Scientist: Our target is KhpA, a bacterial RNA-binding protein, and the binder is a nanobody.

The target sequence is: MSYRPFVETLVRSVVENPDEIQIDEEHEMGTRTFYVRVSPEDVGKVIGKSGRVVSAIRCVVSAVAAKSREKAFVKIVTD

The starting nanobody is: QLQLQESGPGLVKPSETLSLTCTVSGGSITASFYFWGWIRQPPGKGLEWIGDIFVKAYEDYNPSLENRVTISVDTSKNQFSLKLSSVTAADTAVYYCARADVNAPRDREYDVRGQGTLVTVSS

Folding the sequences together gives this model.
Amino acid sequence: MSYRPFVETLVRSVVENPDEIQIDEEHEMGTRTFYVRVSPEDVGKVIGKSGRVVSAIRCVVSAVAAKSREKAFVKIVTD
Amino acid sequence: QLQLQESGPGLVKPSETLSLTCTVSGGSITASFYFWGWIRQPPGKGLEWIGDIFVKAYEDYNPSLENRVTISVDTSKNQFSLKLSSVTAADTAVYYCARADVNAPRDREYDVRGQGTLVTVSS
């Protein structure tokens, strides 16, 4: 079962332009990787000072993934 | 390959300002999703984070140093710099400039680092 909607909710909560969010998901051998694209003006908001926001997102997403005995990675990417 | 090279004086007098420059070659300092930072290692001690910058968004500094430290960027020269004011002997260390990928598995996991430059604070 994918928790992509949960990842999307976290990202939407910190951006100014939620309609520009794109999340692609890879699932491979018990590992899920979410590739997150946001508008250029929102990159700083998703990352946060010293990466604190994206680190918090990763921490929570990893805890959710562990309930299904999976590992999850969140990567902020450009087009 | 991306390379980082520290430059600056190796000897600084107490109470003066330590000033170092990191020259980035083989890549651009404006490349997306990287922090550009400074770390140091005092003699016989572990690495200490000084601060980093996410270009056009955030500067973040070690709270123990933040009232004495500034990191700045010169995109036209593809460089970033460290200034640490009011130095004492405790600031003697090997200083490294470094890059961290925001997508790295661990916080502040630097993927490229300079070879380091020793700065001695002495009368």
């Amino acid at each position: 079962m994918s928790y992509r909607p949960f990842v999307e909710t976290l990202v939407r909560s910190v951006v100014e332009n939620p309609d520009e969010i794109q999340i692609d998901e890879e699932h491979e051998m018990g590992t899920r990787t979410f590739y997150v694209r946001v508008s250029p003006e929102d990159v700083g908001k998703v990352i946060g000072k010293s990466g604190r926001v994206v680190s918090a997102i990763r921490c929570v997403v990893s805890a959710v993934a562990a309930k299904s005995r999976e590992k999850a990675f969140v990567k902020i990417v450009t087009d | 390959q991306l390379q980082l090279q520290e430059s600056g004086p190796g000897l600084v007098k107490p109470s003066e300002t330590l000033s170092l420059t990191c020259t980035v070659s083989g890549g651009s300092i404006t490349a997306s999703f990287y922090f550009w930072g400074w770390i140091r290692q005092p003699p016989g001690k572990g690495l200490e984070w000084i601060g980093d910058i996410f270009v056009k968004a955030y500067e973040d500094y070690n709270p123990s140093l933040e009232n004495r430290v500034t990191i700045s960027v010169d995109t036209s020269k593809n460089q970033f710099s460290l200034k640490l004011s009011s130095v004492t002997a405790a600031d003697t260390a090997v200083y490294y400039c470094a890059r961290a990928d925001v997508n790295a598995p661990r916080d502040r996991e630097y993927d490229v680092r300079g070879q380091g430059t020793l700065v001695t604070v002495s009368s």

Where is the site?

Colleague: It spans helical target residues such as V43, I47, R52 and R58, the loop from G48 to G51, and a strand and loop from V74 to T78. Numbering is sequential along each chain, with no antibody scheme. All structures and binding effects here are computed estimates that experiments would need to confirm.

Scientist: The first trial combines Y58G in the binder's CDR2 with D107M in CDR3. The start has no reliable pose, so the old contacts are unknown. Does the binder become less sticky?

Colleague: No, it is predicted to become far stickier, making this the current lead. G58 grazes target K49, and M107 rests against target S55. Removing bulk or a negative charge may help, but neither edit can take the credit alone.

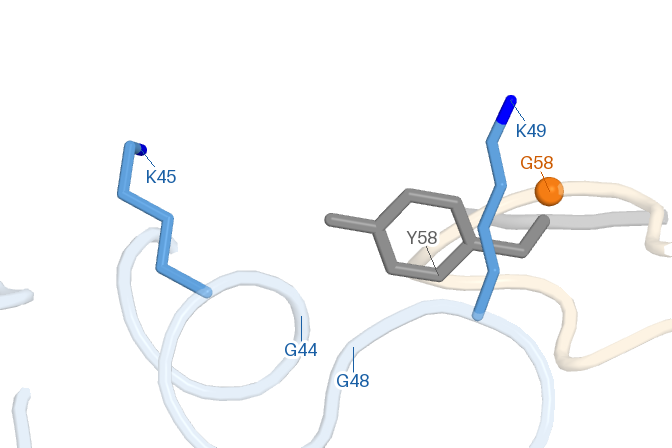
Y58G near target G44, K45, G48 and K49, with the old side chain gray, the new residue orange and target residues blue. Each close-up shows one of several predicted models, with close polar atoms joined by dashes; the description keeps to bonds found in a majority of the models.

Scientist: Rank K56W with A57H against the current lead. In CDR2, K56 touches target V43, while A57 sits against target G44, G48 and K49.

Colleague: The current lead is predicted to bind far more strongly. The variant has no dependable pose, perhaps because the rings cannot fit so close to the target's backbone.

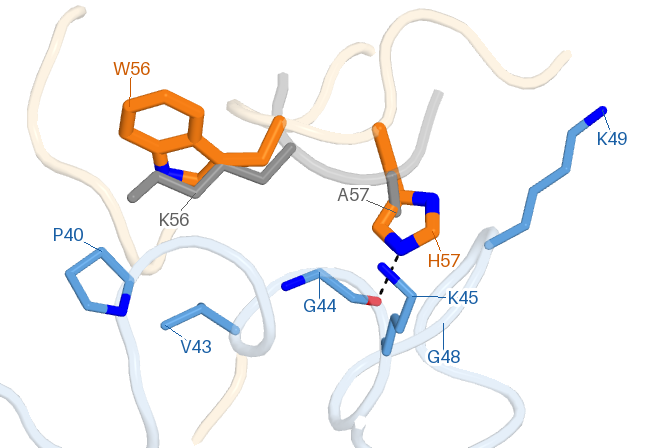
K56W and A57H near target V43, G44, G48 and K49.

Scientist: A57D changes only that alanine facing target G44, G48 and K49. Would dropping it mean missing a better binder?

Colleague: No, drop it; predicted binding declines. D57 keeps only G44, and binder D52, K56 and M107 lose packing too. A larger, charged group probably displaces the binder from this glycine-rich surface.

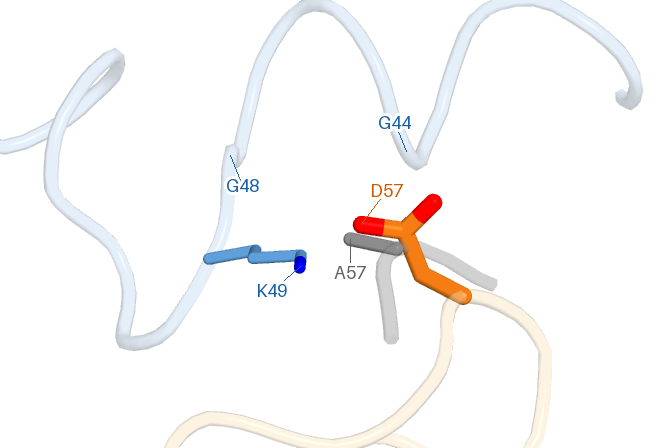
A57D with target G44, G48 and K49.

Scientist: A57R changes the same alanine, alongside D60G. Binder D60, in CDR2, touches target K49 and S50 and forms a salt bridge with R52. Is this variant less sticky?

Colleague: Yes, far less in the prediction, and it cannot be placed reliably. Crowding by arginine and removal of the salt bridge are both plausible causes.

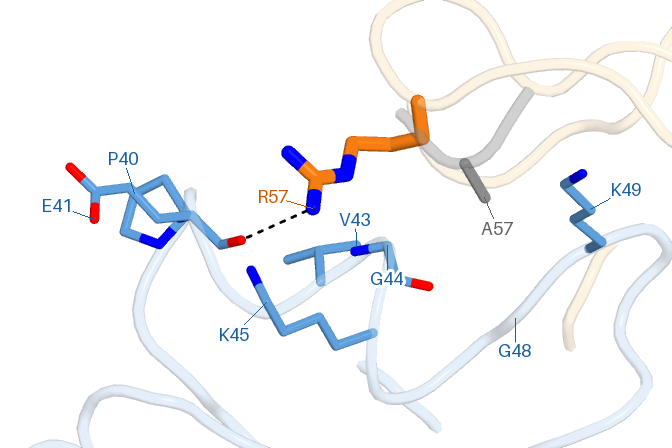
A57R near target V43, G44, G48 and K49.

Scientist: M107T replaces the CDR3 methionine lying against target S55. Which binds more strongly, the variant or the current lead?

Colleague: Neither; they look equivalent as modelled, so M107 stays. T107 only brushes target S50 and S55, which suggests that methionine's packing adds little here.

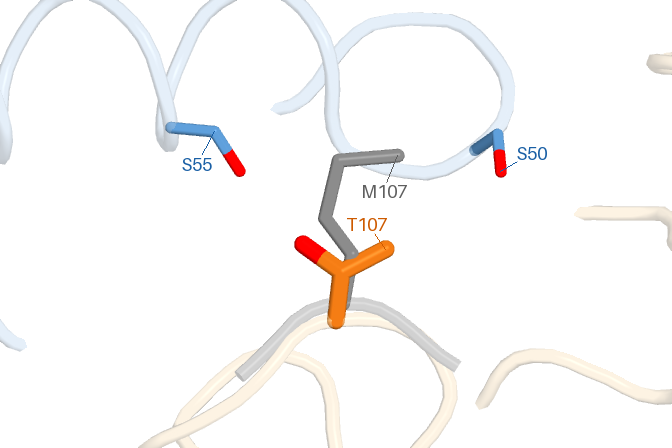
M107T with target S50 and S55.

Scientist: F33L replaces a CDR1 ring that touches target V43, I47, I76, V77 and T78. Would I miss a better binder by dropping it?

Colleague: Yes, keep it; it is predicted to bind better and joins the current lead. L33 touches just I76 and T78. Leucine may sit more comfortably by the strand while staying hydrophobic, though the contacts alone don't explain the gain.

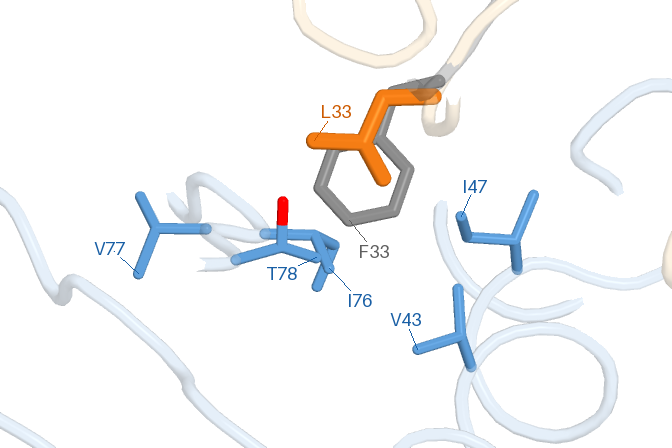
F33L with target V43, I47, I76, V77 and T78.

Scientist: E59Y changes a CDR2 glutamate that hardly reaches target K49. Does the binder lose stickiness?

Colleague: Yes, it is expected to be less sticky. Y59 likewise only skims K49, while binder A57 loses its packing there. The glutamate's negative charge may help hold this loop near the lysine.

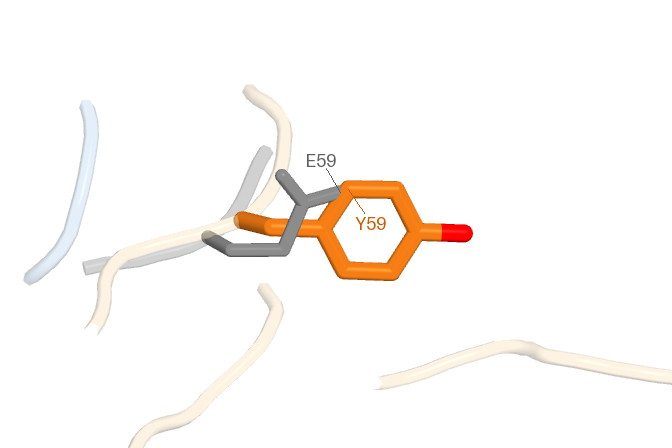
E59Y, with no target residue close enough to be drawn.

Scientist: How does N103F rank against the current lead? In CDR3, N103 hydrogen-bonds to target R58 and the I76 backbone, and lies against K75.

Colleague: Computed binding is far stronger for the current lead. No trustworthy pose emerges for the variant, probably because phenylalanine's side chain cannot supply those hydrogen bonds.

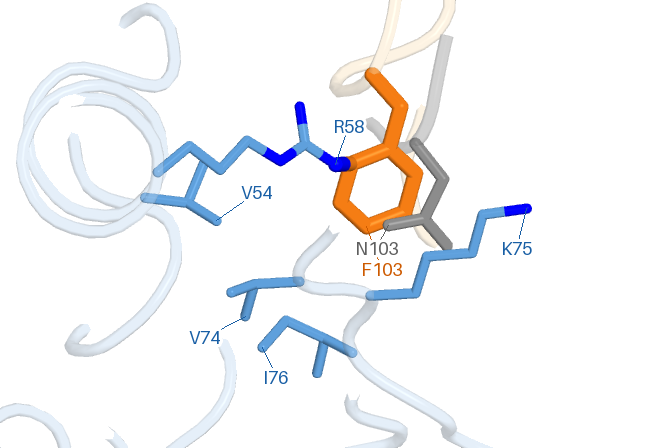
N103F near target R58, K75 and I76.

Scientist: Consider F35T with V102W. F35, in CDR1, touches target I47, S50 and G51. V102, in CDR3, touches target I47 and makes a backbone hydrogen bond to R58. Would dropping the pair cost me a better binder?

Colleague: No, predicted binding falls steeply, and the pose becomes uncertain. Tryptophan may be too large beside I47, or threonine too small and polar, but this trial cannot separate them.

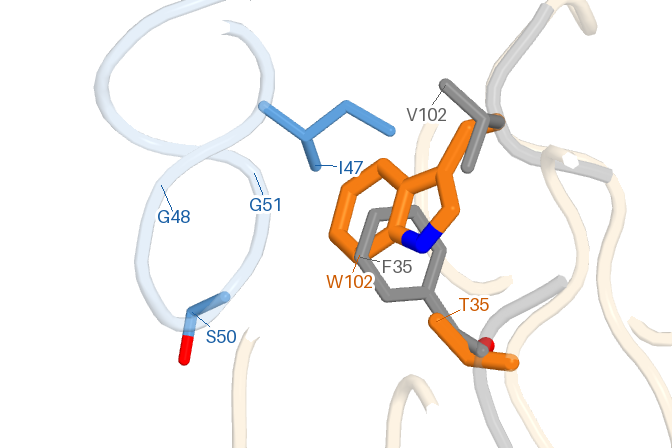
F35T and V102W with target I47, G48, S50 and G51.

Scientist: D52Q and D60Q neutralize two CDR2 acids. Binder D52 packs against and hydrogen-bonds to target S50, while D60 touches target K49 and S50 and pairs with R52. Is the result less sticky?

Colleague: Yes, the prediction is for less stickiness. Q52 only grazes K49 and S50, and Q60 keeps just S50. Binder F54 and K56 also lose target V43, and A57 loses target G48. The missing hydrogen bond and salt bridge probably help position the whole loop.

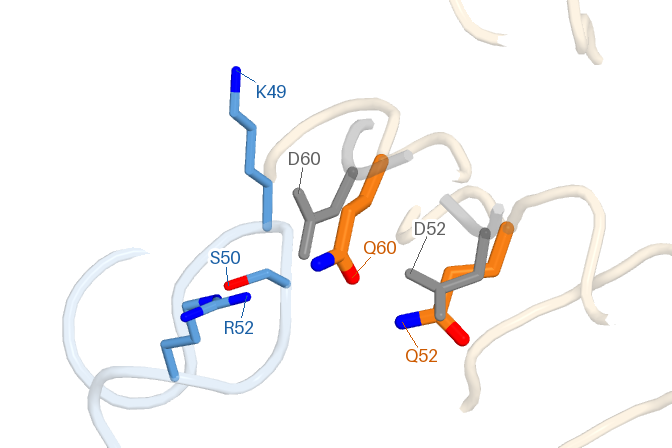
D52Q and D60Q with target K49, S50 and R52.

Scientist: E59R reverses the charge of the glutamate that lightly touches target K49. Which is stronger, this or the current lead?

Colleague: The current lead is predicted to be stronger. R59 still scarcely meets K49. Binder D60 gains a hydrogen bond to target S50, but binder D52, K56 and A57 lose packing against target S50, V43 and K49, respectively. Since tyrosine also fares worse, the acid itself may matter near this basic patch.

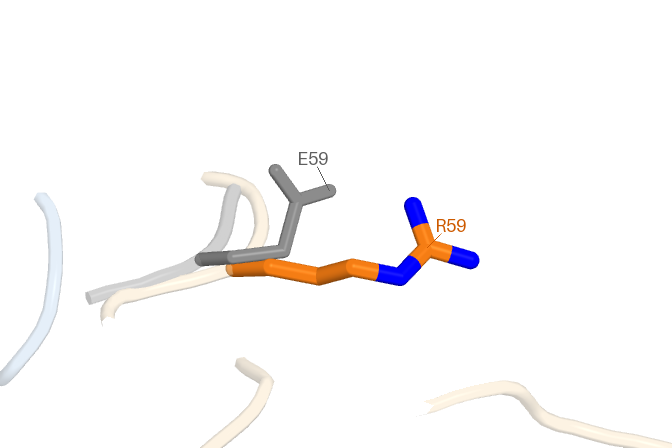
E59R, with no target residue near enough to appear.

Scientist: R108D replaces a CDR3 arginine that just brushes target S50. If I drop it, am I missing a better binder?

Colleague: No, modelled binding declines. D108 has no lasting target contact. Binder D60 gains a hydrogen bond to target S50, and M107 reaches target G51 and V54, but binder D52 and A57 lose packing against S50 and K49, respectively. The charge reversal may shift the binder at CDR2's expense.

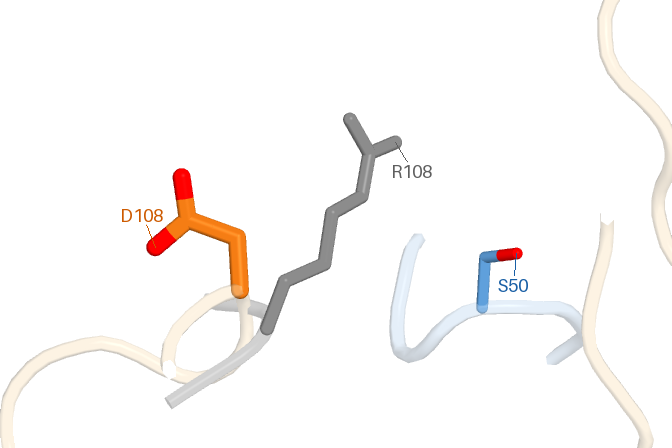
R108D with target S50.

Scientist: F35I replaces the CDR1 ring against target I47, S50 and G51. Does the binder become less sticky?

Colleague: No, it is predicted to be stickier, and the edit enters the current lead. I35 packs only against S50, which binder M107 now touches too. Binder F54 loses target V43, and R108 approaches the like-charged target R52. Those changes don't clearly explain the gain, though a smaller hydrophobic side chain may let the target's loop settle better.

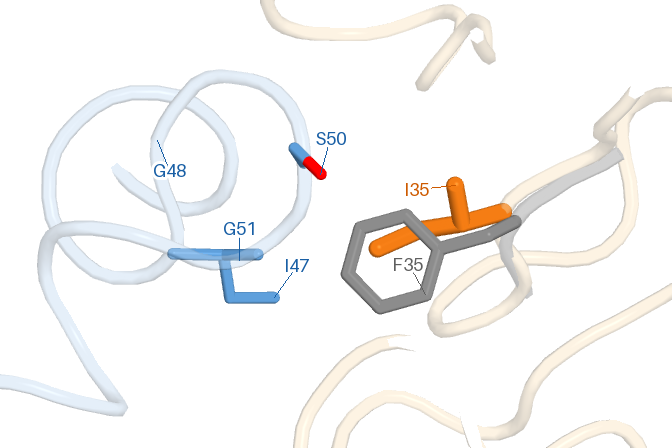
F35I with target I47, G48, S50 and G51.

Scientist: Rank D60N with V102I against the current lead. Binder D60 touches target S50 and forms the R52 salt bridge, while V102 touches target I47 and has its backbone hydrogen bond to R58.

Colleague: The current lead is far stronger in the predictions. I102 keeps valine's contacts, and N60 touches and hydrogen-bonds to S50 but lacks the salt bridge. Binder M107 trades target S50 for G51, and R108 leaves R52. The lost charge is a likely contributor, although isoleucine's extra bulk could also matter.

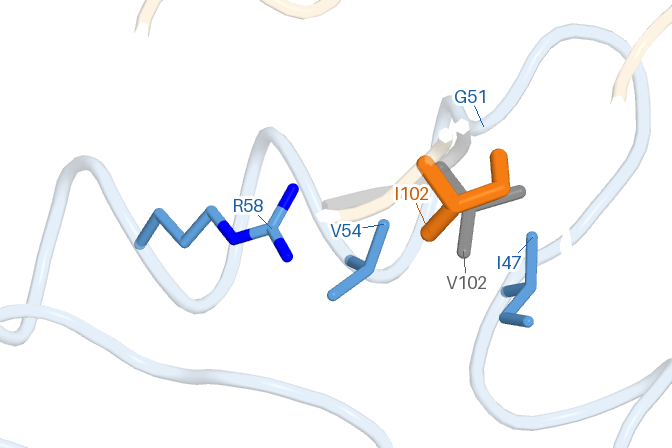
V102I with target I47, G51, V54 and R58.

Scientist: V102F changes that same valine by target I47 and R58, together with M107P. Binder M107 now lies against target S50, R52 and S55. Would skipping this pair mean missing a better binder?

Colleague: No, expected binding drops sharply, with no credible pose. The ring may crowd the target's helix, and proline may restrict CDR3's shape.

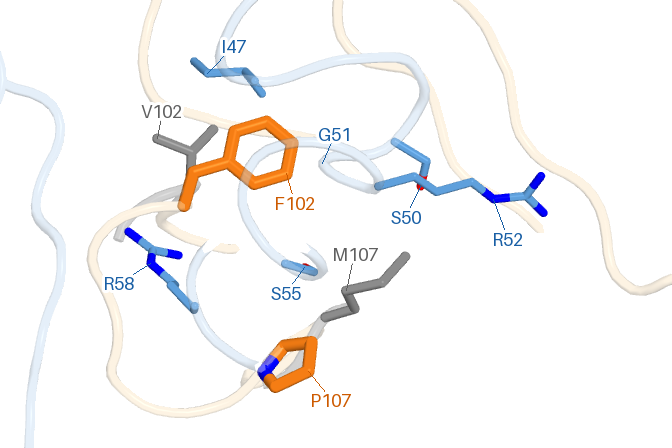
V102F and M107P near target I47, S50, R52, S55 and R58.

Scientist: Now M107P replaces that methionine alongside L33Y. Binder L33 rests against target I76 and T78. Is this variant less sticky?

Colleague: Yes, as modelled. Y33 touches T78 and hydrogen-bonds to its backbone but loses I76. P107 only skims target S55, and binder S32 loses its hydrogen bond to T78. The new bond apparently fails to offset those losses, and either edit could be responsible.

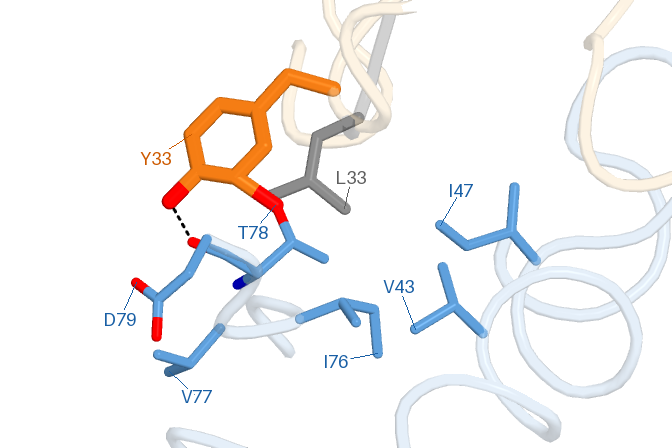
L33Y near target I47, I76, V77 and T78.

Scientist: How does L33Y with K56S rank against the current lead? It replaces the leucine on target I76 and T78 and the lysine on target V43.

Colleague: The current lead is predicted to bind more strongly. Y33 touches T78 and hydrogen-bonds to its side chain and backbone, again without I76, while S56 merely grazes target G44. Lost nonpolar packing may outweigh the added bonds, but neither trial isolates the tyrosine.

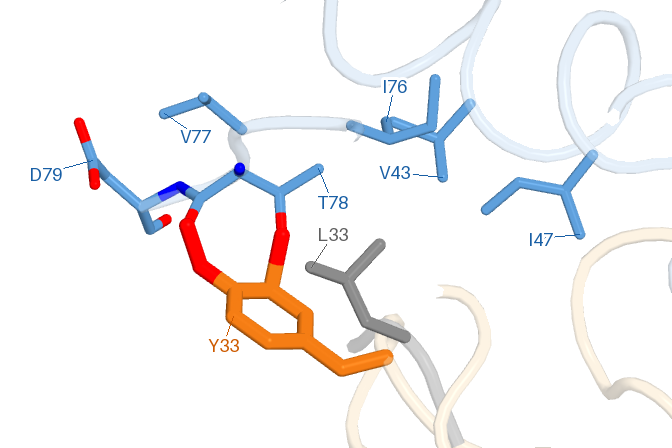
L33Y near target V43, I76, T78 and D79.

Scientist: N103M replaces the asparagine that touches target K75 and hydrogen-bonds to R58 and the I76 backbone. Would dropping it lose me a better binder?

Colleague: No, computed binding is far weaker. M103 keeps K75 but makes neither hydrogen bond, and binder L33 loses target I76. Together with N103F, this suggests that hydrophobic packing cannot substitute for the amide.

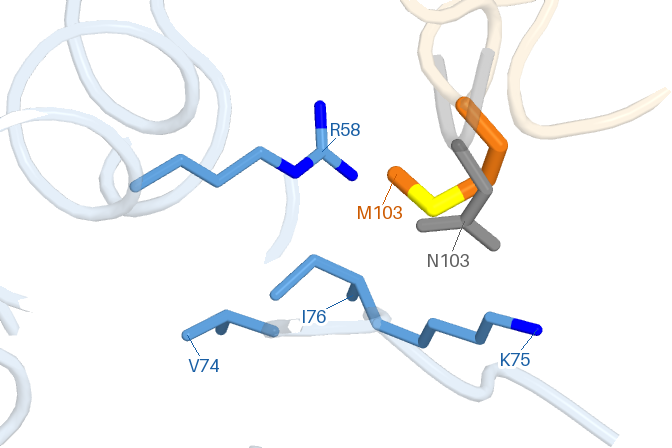
N103M with target R58, V74, K75 and I76.

Scientist: Which design ranks best overall?

Colleague: The one carrying F33L, F35I, Y58G and D107M. It is predicted to bind far better than the start, with a confidently modelled interface.

Its sequence is: QLQLQESGPGLVKPSETLSLTCTVSGGSITASLYIWGWIRQPPGKGLEWIGDIFVKAGEDYNPSLENRVTISVDTSKNQFSLKLSSVTAADTAVYYCARADVNAPRMREYDVRGQGTLVTVSS

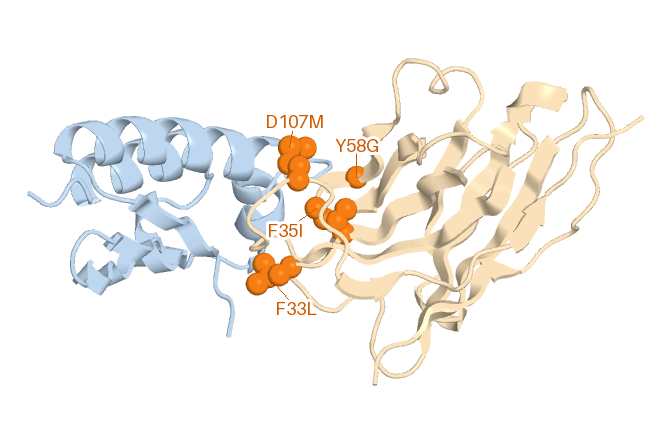
The whole final complex, with the target pale blue, the binder pale orange and side chains that differ from the start as orange spheres.

Scientist: So what does this target want from a binder?

Colleague: The predictions favor well-placed polar groups: an amide at binder position 103 for target R58 and the I76 backbone, and aspartates at binder 52 and 60 for target S50 and R52. They also prefer binder E59 and R108 to the replacements tried, despite little direct contact.

Around these, they favor modest hydrophobic side chains: binder L33 on target I76 and T78, I35 on target S50, V102 on target I47, and little A57 against target G44, G48 and K49. Binder S32, F54 and K56 add contacts with target T78, I47 and V43, respectively, while position 107 accepts methionine or threonine.

They argue against making binder 103 hydrophobic, enlarging 57 or 102, or removing the CDR2 acids, though much of that evidence comes from paired edits. On this surface, a larger side chain or an extra hydrogen bond seems less useful than a fit that preserves those polar anchors.